# Side chains at the interface of an antibody and an HTH OST-type domain

The target was a bacterial HTH OST-type domain-containing protein.

Target sequence: MRTLRTAVEQTADDDGWAHLGKVGQYISNNSSFSPVNYGYKKLSDLIRASELFDIDTREKNVVFIRSPEK

Starting antibody Fv, numbered sequentially along each chain: VH: EVQLVESGGGLVQPGGSLRLSCAASGFTLSMYLMNWVRQAPGKGLEWVGQIYPFPNTITTHYAESVKGRFTISRDDSKNSLYLQMNSLKTEDTAVYYCAREDVFGFSGTDYWGQGTTVTVSS VL: DIVMTQTPLSLSVTPGQPASISCKSSQSVLNKFGINELNWVLQKPGQSPQRLIYEASKRASGVPDRFSGSGSGTDFTLKISRVEAEDVGVYYCMQDLEYLTFGQGTKLEIK

Predicted structure:
Amino acid sequence: MRTLRTAVEQTADDDGWAHLGKVGQYISNNSSFSPVNYGYKKLSDLIRASELFDIDTREKNVVFIRSPEK
Amino acid sequence: EVQLVESGGGLVQPGGSLRLSCAASGFTLSMYLMNWVRQAPGKGLEWVGQIYPFPNTITTHYAESVKGRFTISRDDSKNSLYLQMNSLKTEDTAVYYCAREDVFGFSGTDYWGQGTTVTVSS
Amino acid sequence: DIVMTQTPLSLSVTPGQPASISCKSSQSVLNKFGINELNWVLQKPGQSPQRLIYEASKRASGVPDRFSGSGSGTDFTLKISRVEAEDVGVYYCMQDLEYLTFGQGTKLEIK
Repeated sequence: MRTLRTAVEQTADDDGWAHLGKVGQYISNNSSFSPVNYGYKKLSDLIRASELFDIDTREKNVVFIRSPEK
Repeated sequence: EVQLVESGGGLVQPGGSLRLSCAASGFTLSMYLMNWVRQAPGKGLEWVGQIYPFPNTITTHYAESVKGRFTISRDDSKNSLYLQMNSLKTEDTAVYYCAREDVFGFSGTDYWGQGTTVTVSS
Repeated sequence: DIVMTQTPLSLSVTPGQPASISCKSSQSVLNKFGINELNWVLQKPGQSPQRLIYEASKRASGVPDRFSGSGSGTDFTLKISRVEAEDVGVYYCMQDLEYLTFGQGTKLEIK
């Protein structure tokens, strides 16, 4: 889960929200982590199951995530 | 830019063997769930099999029609996916595509190669 | 195996008119998070397949808003509000909950 937290922090905008696509790109470029190896078909499913992040699904189904505490 | 390029297709006799390659660029192939999909002439799309991302390199799954004859593998140093096809039959004649699952974003196969043609004929 | 069944298998449409394609799965494609693992894929003549709709109703990047997907569980529909000449090709529904399985395809033609 440190990999997810780091990716959110490194890709977040000024209000702390990170675009899921950018989070995924960061993880794939900077780690050997894959959600499939944790039994989740995709990153968004792993994030939902973790219950560690706020999830905001915006217009055109664009998903943002944020760490709930600082 | 993400690209997938299949190669190694050709004409082969029934009972023969052939090895297809899929070269990936613009992403690290070993991080993604990868599929082989085929299309017989004038027919629809048919899933062939898949390989799980690193570190689970031994996890593969196959359609029943190819199980025991086809083997999917990966060479991480070449960023390439392979399909070893043995005991080929005329019904294996198809265009073969490699396709990437969108595991770090949204579901579905987000990128497809242009395909390589395999013809199994006497 | 989850079997995908499309209707119709062929569709001939006057330009500017709507089109509708149905897809049924033999079992639910809803995952444990309430997400439909149902995709629509377009193969234009002489081209590789390309993703059109994912998660039953979400358009892939660059897909015009005249394309819309709907449905849940086992029953799904792709609609084109106004068919254009560049929409010709074969449309496949595809589930990716358990491996991948494709419908038979629907060939769309302009009459």

All structures and binding outcomes here were predicted by computer, not measured.

## The heavy-chain loops

The first step, heavy-chain F104I in CDR-H3, ranked far above the starting design for predicted binding. The phenylalanine had rested against target G24, I27, S28, S34 and P35. With isoleucine the antibody shifted, and the new residue met target L20 and formed a backbone-to-backbone hydrogen bond with S44. The smaller hydrophobic side chain probably let the loop settle against the target's backbone. This became the working design.

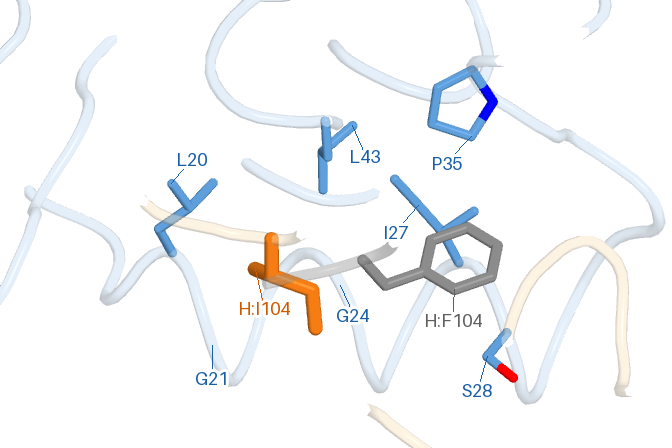
Heavy-chain F104I, with the old side chain in gray, the new one in orange, and target residues including L20, G24 and I27 in blue. Only one of the repeated predictions is pictured each time, with dashes for its possible hydrogen bonds; the text follows the consensus of the predictions, so the two can differ.

Next, heavy-chain F54V in CDR-H2 greatly weakened the modelled interface. The ring had lain against target S34 and P35, and without it the antibody had no reliable placement. Valine may be too short to cover that surface. F54 stayed.

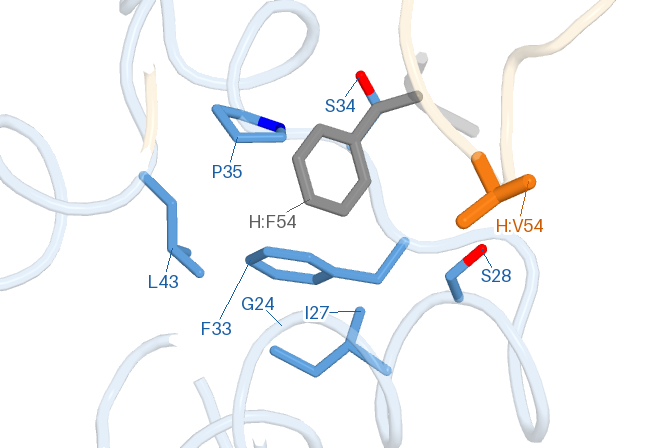
Heavy-chain F54V, overlaid on the earlier pose, near target S34, P35 and L43.

The heavy-chain G105L variant showed sharply reduced predicted binding. The CDR-H3 glycine's backbone had hydrogen-bonded to target S44. Leucine reached target L20 and V63 instead, while neighboring heavy-chain F106 lost its hold on target S44, R48 and V63. The added bulk seems to have displaced more useful contacts than it made.

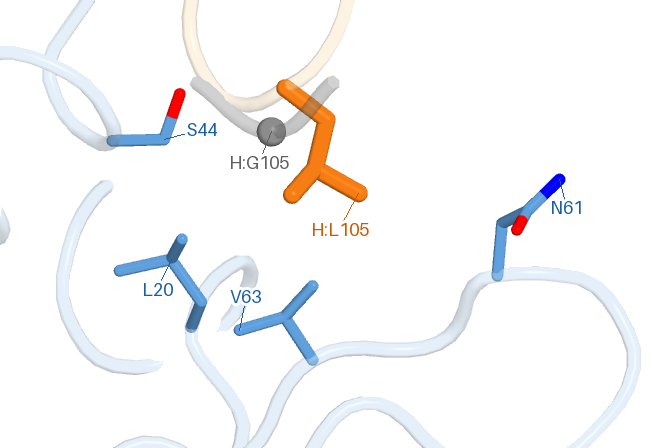
Heavy-chain G105L beside target L20, S44 and V63.

When heavy-chain F54Q was introduced, the computed complex was much weaker. The packing against target S34 and P35 gave way to an uncertain pose. Glutamine is longer than valine, but its flexible, polar side chain was apparently no substitute for a flat ring.

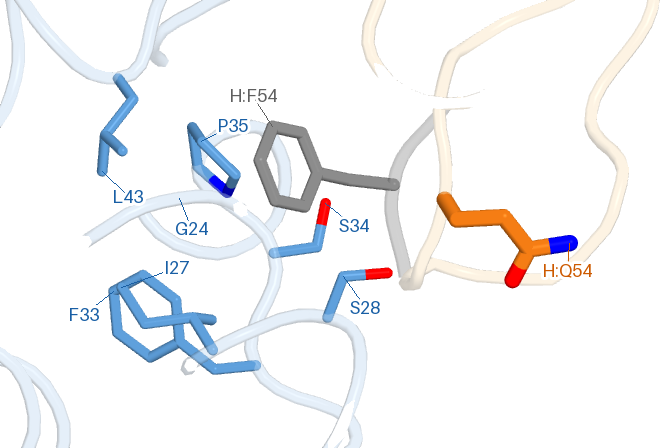
Heavy-chain F54Q, overlaid on the earlier pose, near target S34, P35 and L43.

Carrying heavy-chain M31L in CDR-H1, the antibody was predicted to bind more strongly than the working design. Methionine had touched the target's helical G24, Q25 and S28, whereas leucine kept only Q25. Backbone hydrogen bonds appeared elsewhere, from heavy-chain P55 to target S34 and from light-chain L97 to target K41. The more compact leucine may have helped other loops seat themselves, and it was carried forward.

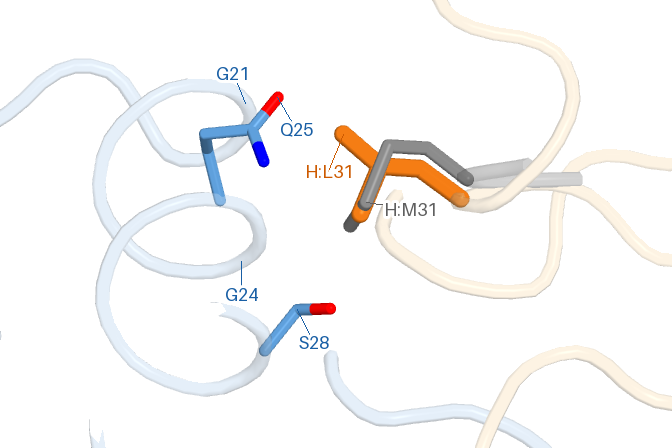
Heavy-chain M31L beside target G24, Q25 and S28.

Heavy-chain D102S in CDR-H3 was likely a major setback. The aspartate had only grazed target K42, yet serine left no convincing pose. Direct contacts do not explain this, though the negative charge may have supported the loop's shape or complemented the target's lysines.

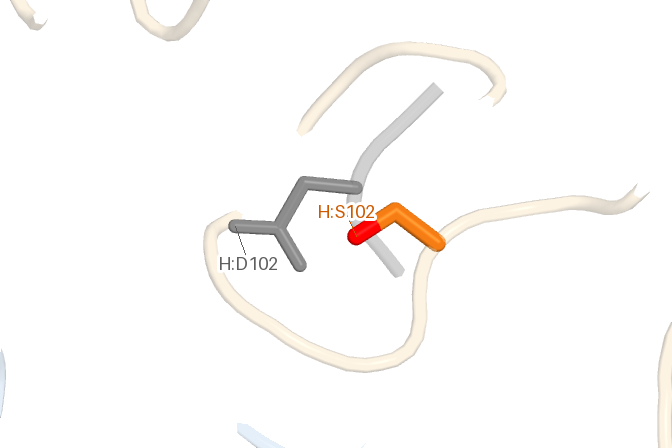
Heavy-chain D102S, with no target residue near enough to be drawn.

Compared with the working design, heavy-chain N56P in CDR-H2 ranked lower for predicted binding. Asparagine had leaned on target V36, while proline merely brushed S34. Losing that contact, or restricting the backbone here, could account for the drop.

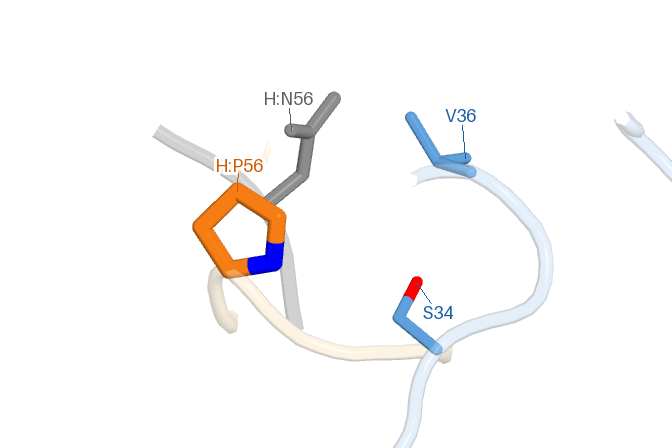
Heavy-chain N56P beside target S34 and V36.

At the same position, heavy-chain N56W severely weakened the modelled interface. Where asparagine had fitted against target V36, tryptophan yielded no dependable arrangement, perhaps because its large ring lacked room. N56 remained.

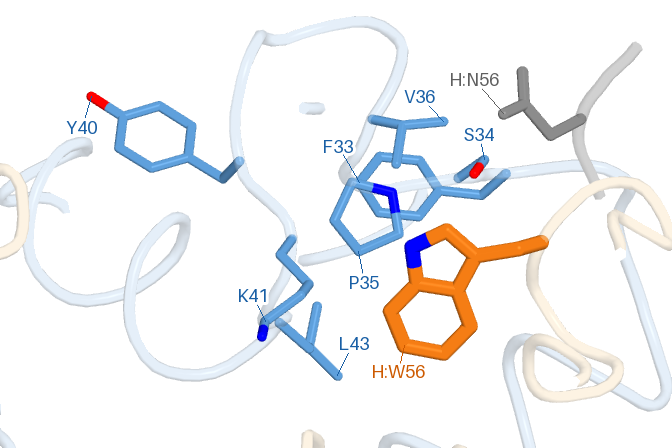
Heavy-chain N56W, overlaid on the earlier pose, near target V36, Y40 and K41.

The heavy-chain F54N variant showed greatly reduced binding in the prediction. In the working design the ring now contacted target L43 as well as S34 and P35, and asparagine gave no settled pose. Together with valine and glutamine, this suggests that the patch needs a broad hydrophobic face.

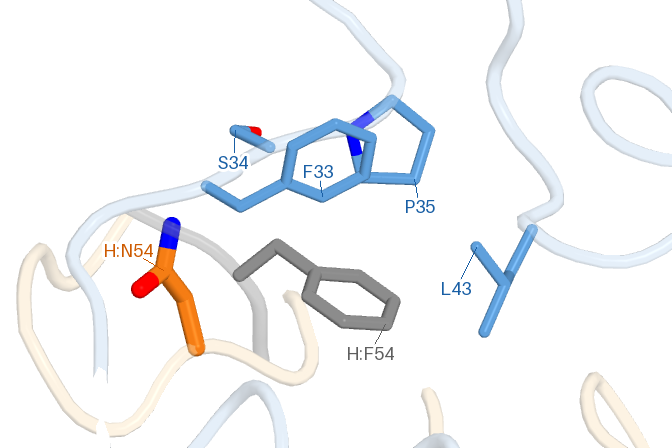
Heavy-chain F54N, overlaid on the earlier pose, near target S34, P35 and L43.

When heavy-chain Y52D and G105N were introduced together, the predicted complex was far weaker, with no clear geometry. The CDR-H2 tyrosine had contacted target V36 and K41 and hydrogen-bonded to the K41 backbone, while the glycine had bonded to target S44. Lost aromatic packing or a crowded CDR-H3 could be responsible, but this step could not separate them.

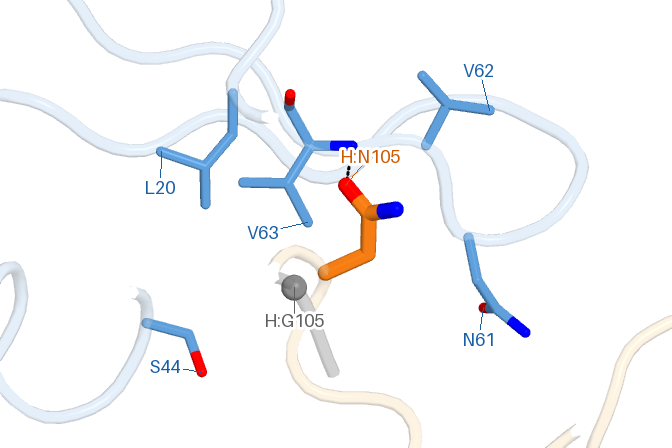
Heavy-chain G105N near target L20, S44 and V63.

## CDR-H3 and CDR-L1

Carrying heavy-chain V103Y and I104Q, the antibody was expected to bind much more weakly than the working design. Valine and isoleucine had packed against target K42 and L20, respectively, and paired their backbones with target L43 and S44. The variant could not be placed reliably. Extra bulk at one position, polarity at the other, or both may have disturbed that pairing.

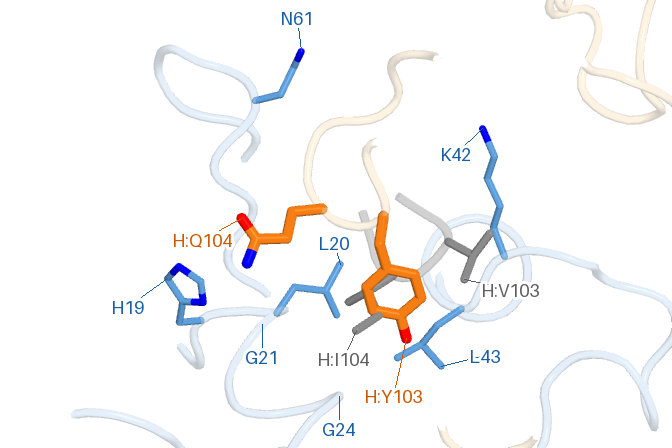
Heavy-chain V103Y and I104Q, overlaid on the earlier pose, near target L20, K42 and L43.

Heavy-chain V103W alone was likely a large setback too. Tryptophan kept the backbone bond to target L43 but packed against P35 and L43 in place of K42. The antibody shifted, separating heavy-chain Y52 from target K41 and heavy-chain L31 from target Q25. The large ring apparently fitted only at the expense of other loops.

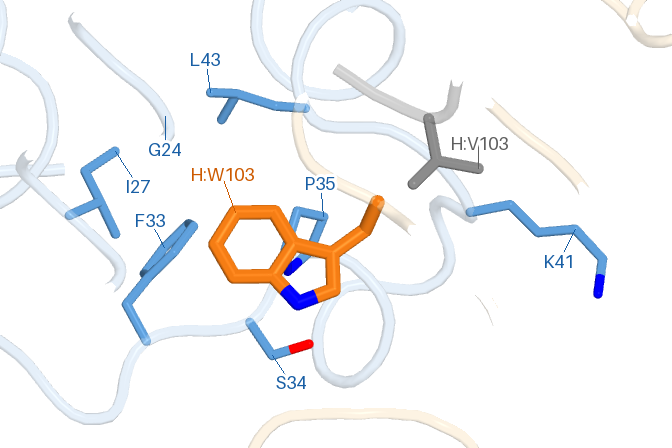
Heavy-chain V103W near target P35, K41 and L43.

The next step combined heavy-chain F106P with light-chain F33V and ranked above the working design for predicted binding. In CDR-H3, phenylalanine had covered target S44, R48 and V63; proline kept V63 and added a backbone hydrogen bond to target K42. In CDR-L1, phenylalanine had spanned target Y40, D45, R48 and A49; valine kept only D45.

Light-chain N31 and K58 gained hydrogen bonds to target D45 and N61, respectively, although other contacts disappeared, including the bond from heavy-chain G105 to target S44. Trimming the rings may have let polar groups pair more favorably. Neither mutation can be credited alone, and both joined the working design.

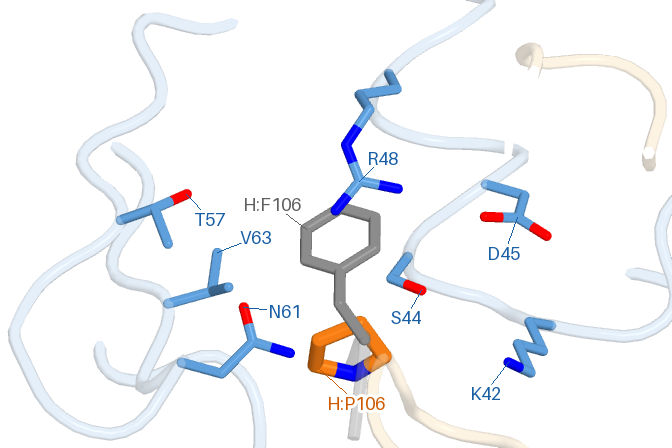
Heavy-chain F106P near target K42, S44, R48 and V63.

## Contacts with the target's loops

Heavy-chain P55N in CDR-H2 weakened the modelled interface. Proline had sat against target S32 with a backbone hydrogen bond to S34. Asparagine only skimmed S34, and the bond from light-chain L97 to target K41 also vanished. Proline's rigidity may have held this part of the loop in position.

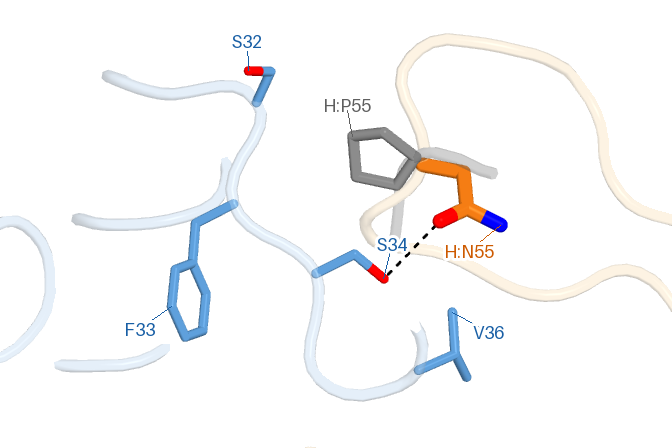
Heavy-chain P55N beside target S32, S34 and V36.

The variant with heavy-chain V103L and G108L showed much poorer predicted binding. Leucine at 103 retained the target K41 contact and L43 backbone bond but lost K42. The glycine had lightly touched target K42, and its replacement found no steady partner. Heavy-chain P55 and P106 and light-chain K58 all lost hydrogen bonds to the target, suggesting that bulk at one or both sites unsettled the wider interface.

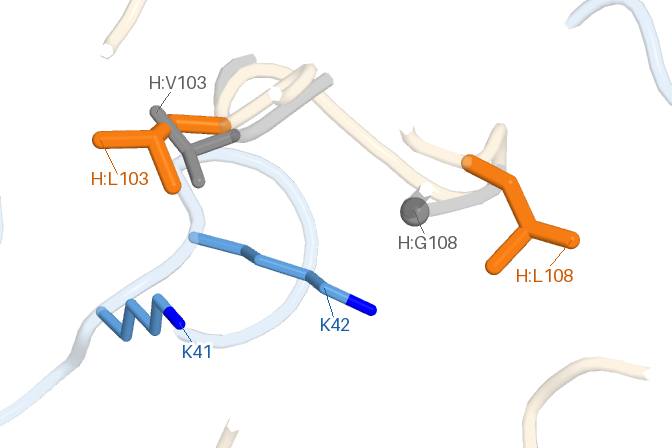
Heavy-chain V103L and G108L with target K41 and K42.

When heavy-chain P55V and light-chain K58L were introduced, the computed complex was weaker. Valine traded proline's contacts for glancing ones with target S34 and V36. In CDR-L2, leucine could not reproduce lysine's hydrogen bond to target N61, although light-chain Y54 gained packing there. Either loss could have contributed.

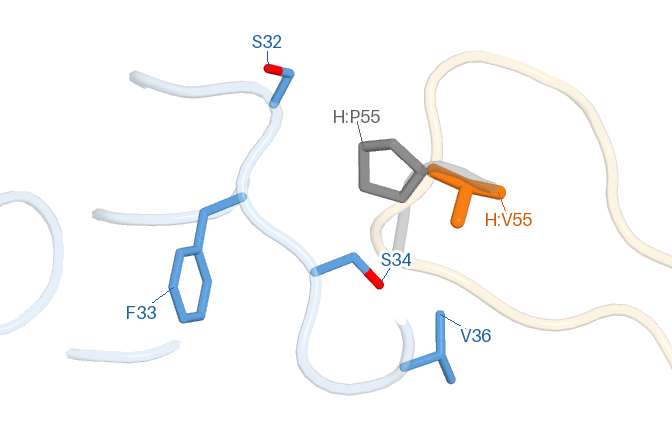
Heavy-chain P55V beside target S32, S34 and V36.

Carrying light-chain K32F in CDR-L1, the antibody formed a weaker predicted interaction than the working design. Phenylalanine preserved packing against target Y40 but lost lysine's hydrogen bond to the G39 backbone. Heavy-chain G105 regained its bond to target S44, apparently without making up the difference. Lysine probably suited the site by offering both a hydrocarbon stem and a polar tip.

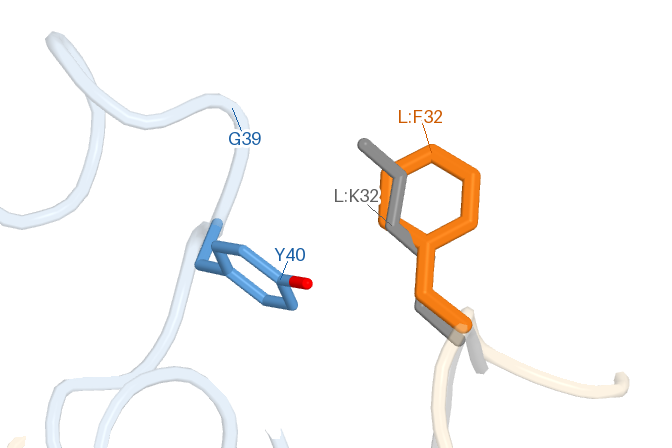
Light-chain K32F beside target G39 and Y40.

## The whole interface

The best design carried heavy-chain M31L, F104I and F106P with light-chain F33V. It ranked far above the start for predicted binding, and its interface was modelled with confidence.

Final sequence: VH: EVQLVESGGGLVQPGGSLRLSCAASGFTLSLYLMNWVRQAPGKGLEWVGQIYPFPNTITTHYAESVKGRFTISRDDSKNSLYLQMNSLKTEDTAVYYCAREDVIGPSGTDYWGQGTTVTVSS VL: DIVMTQTPLSLSVTPGQPASISCKSSQSVLNKVGINELNWVLQKPGQSPQRLIYEASKRASGVPDRFSGSGSGTDFTLKISRVEAEDVGVYYCMQDLEYLTFGQGTKLEIK

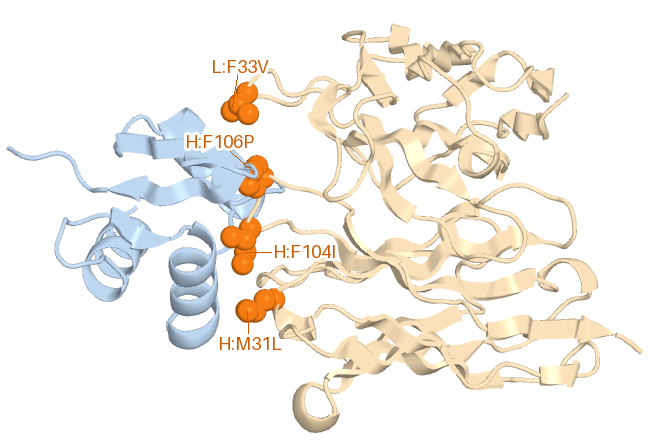
The final complex, with the target in pale blue, the antibody in pale orange and the side chains that differ from the start as orange spheres.

Against this target, the predictions favored a compact CDR-H3 whose backbone paired with target L43 and S44. That meant modest hydrophobic side chains at heavy-chain V103 and I104, flanked by D102 and G105. In CDR-H2 they favored an aromatic heavy-chain F54 over target S34 and P35, followed by rigid P55 and small, polar N56. Leucine was preferred to methionine at heavy-chain position 31, beside target Q25.

Polar contacts completed the modelled interface. Heavy-chain E101 and light-chain E37 formed salt bridges with target K41 and K42, respectively, while heavy-chain Y52 and light-chain K32 hydrogen-bonded to the target's backbone. Smaller residues at heavy-chain 106 and light-chain 33 were favored as a pair.

The predictions argued against bulk at heavy-chain positions 103 to 105, against removing the heavy-chain F54 ring or D102 carboxylate, and against trading an established hydrogen bond for more hydrophobic surface.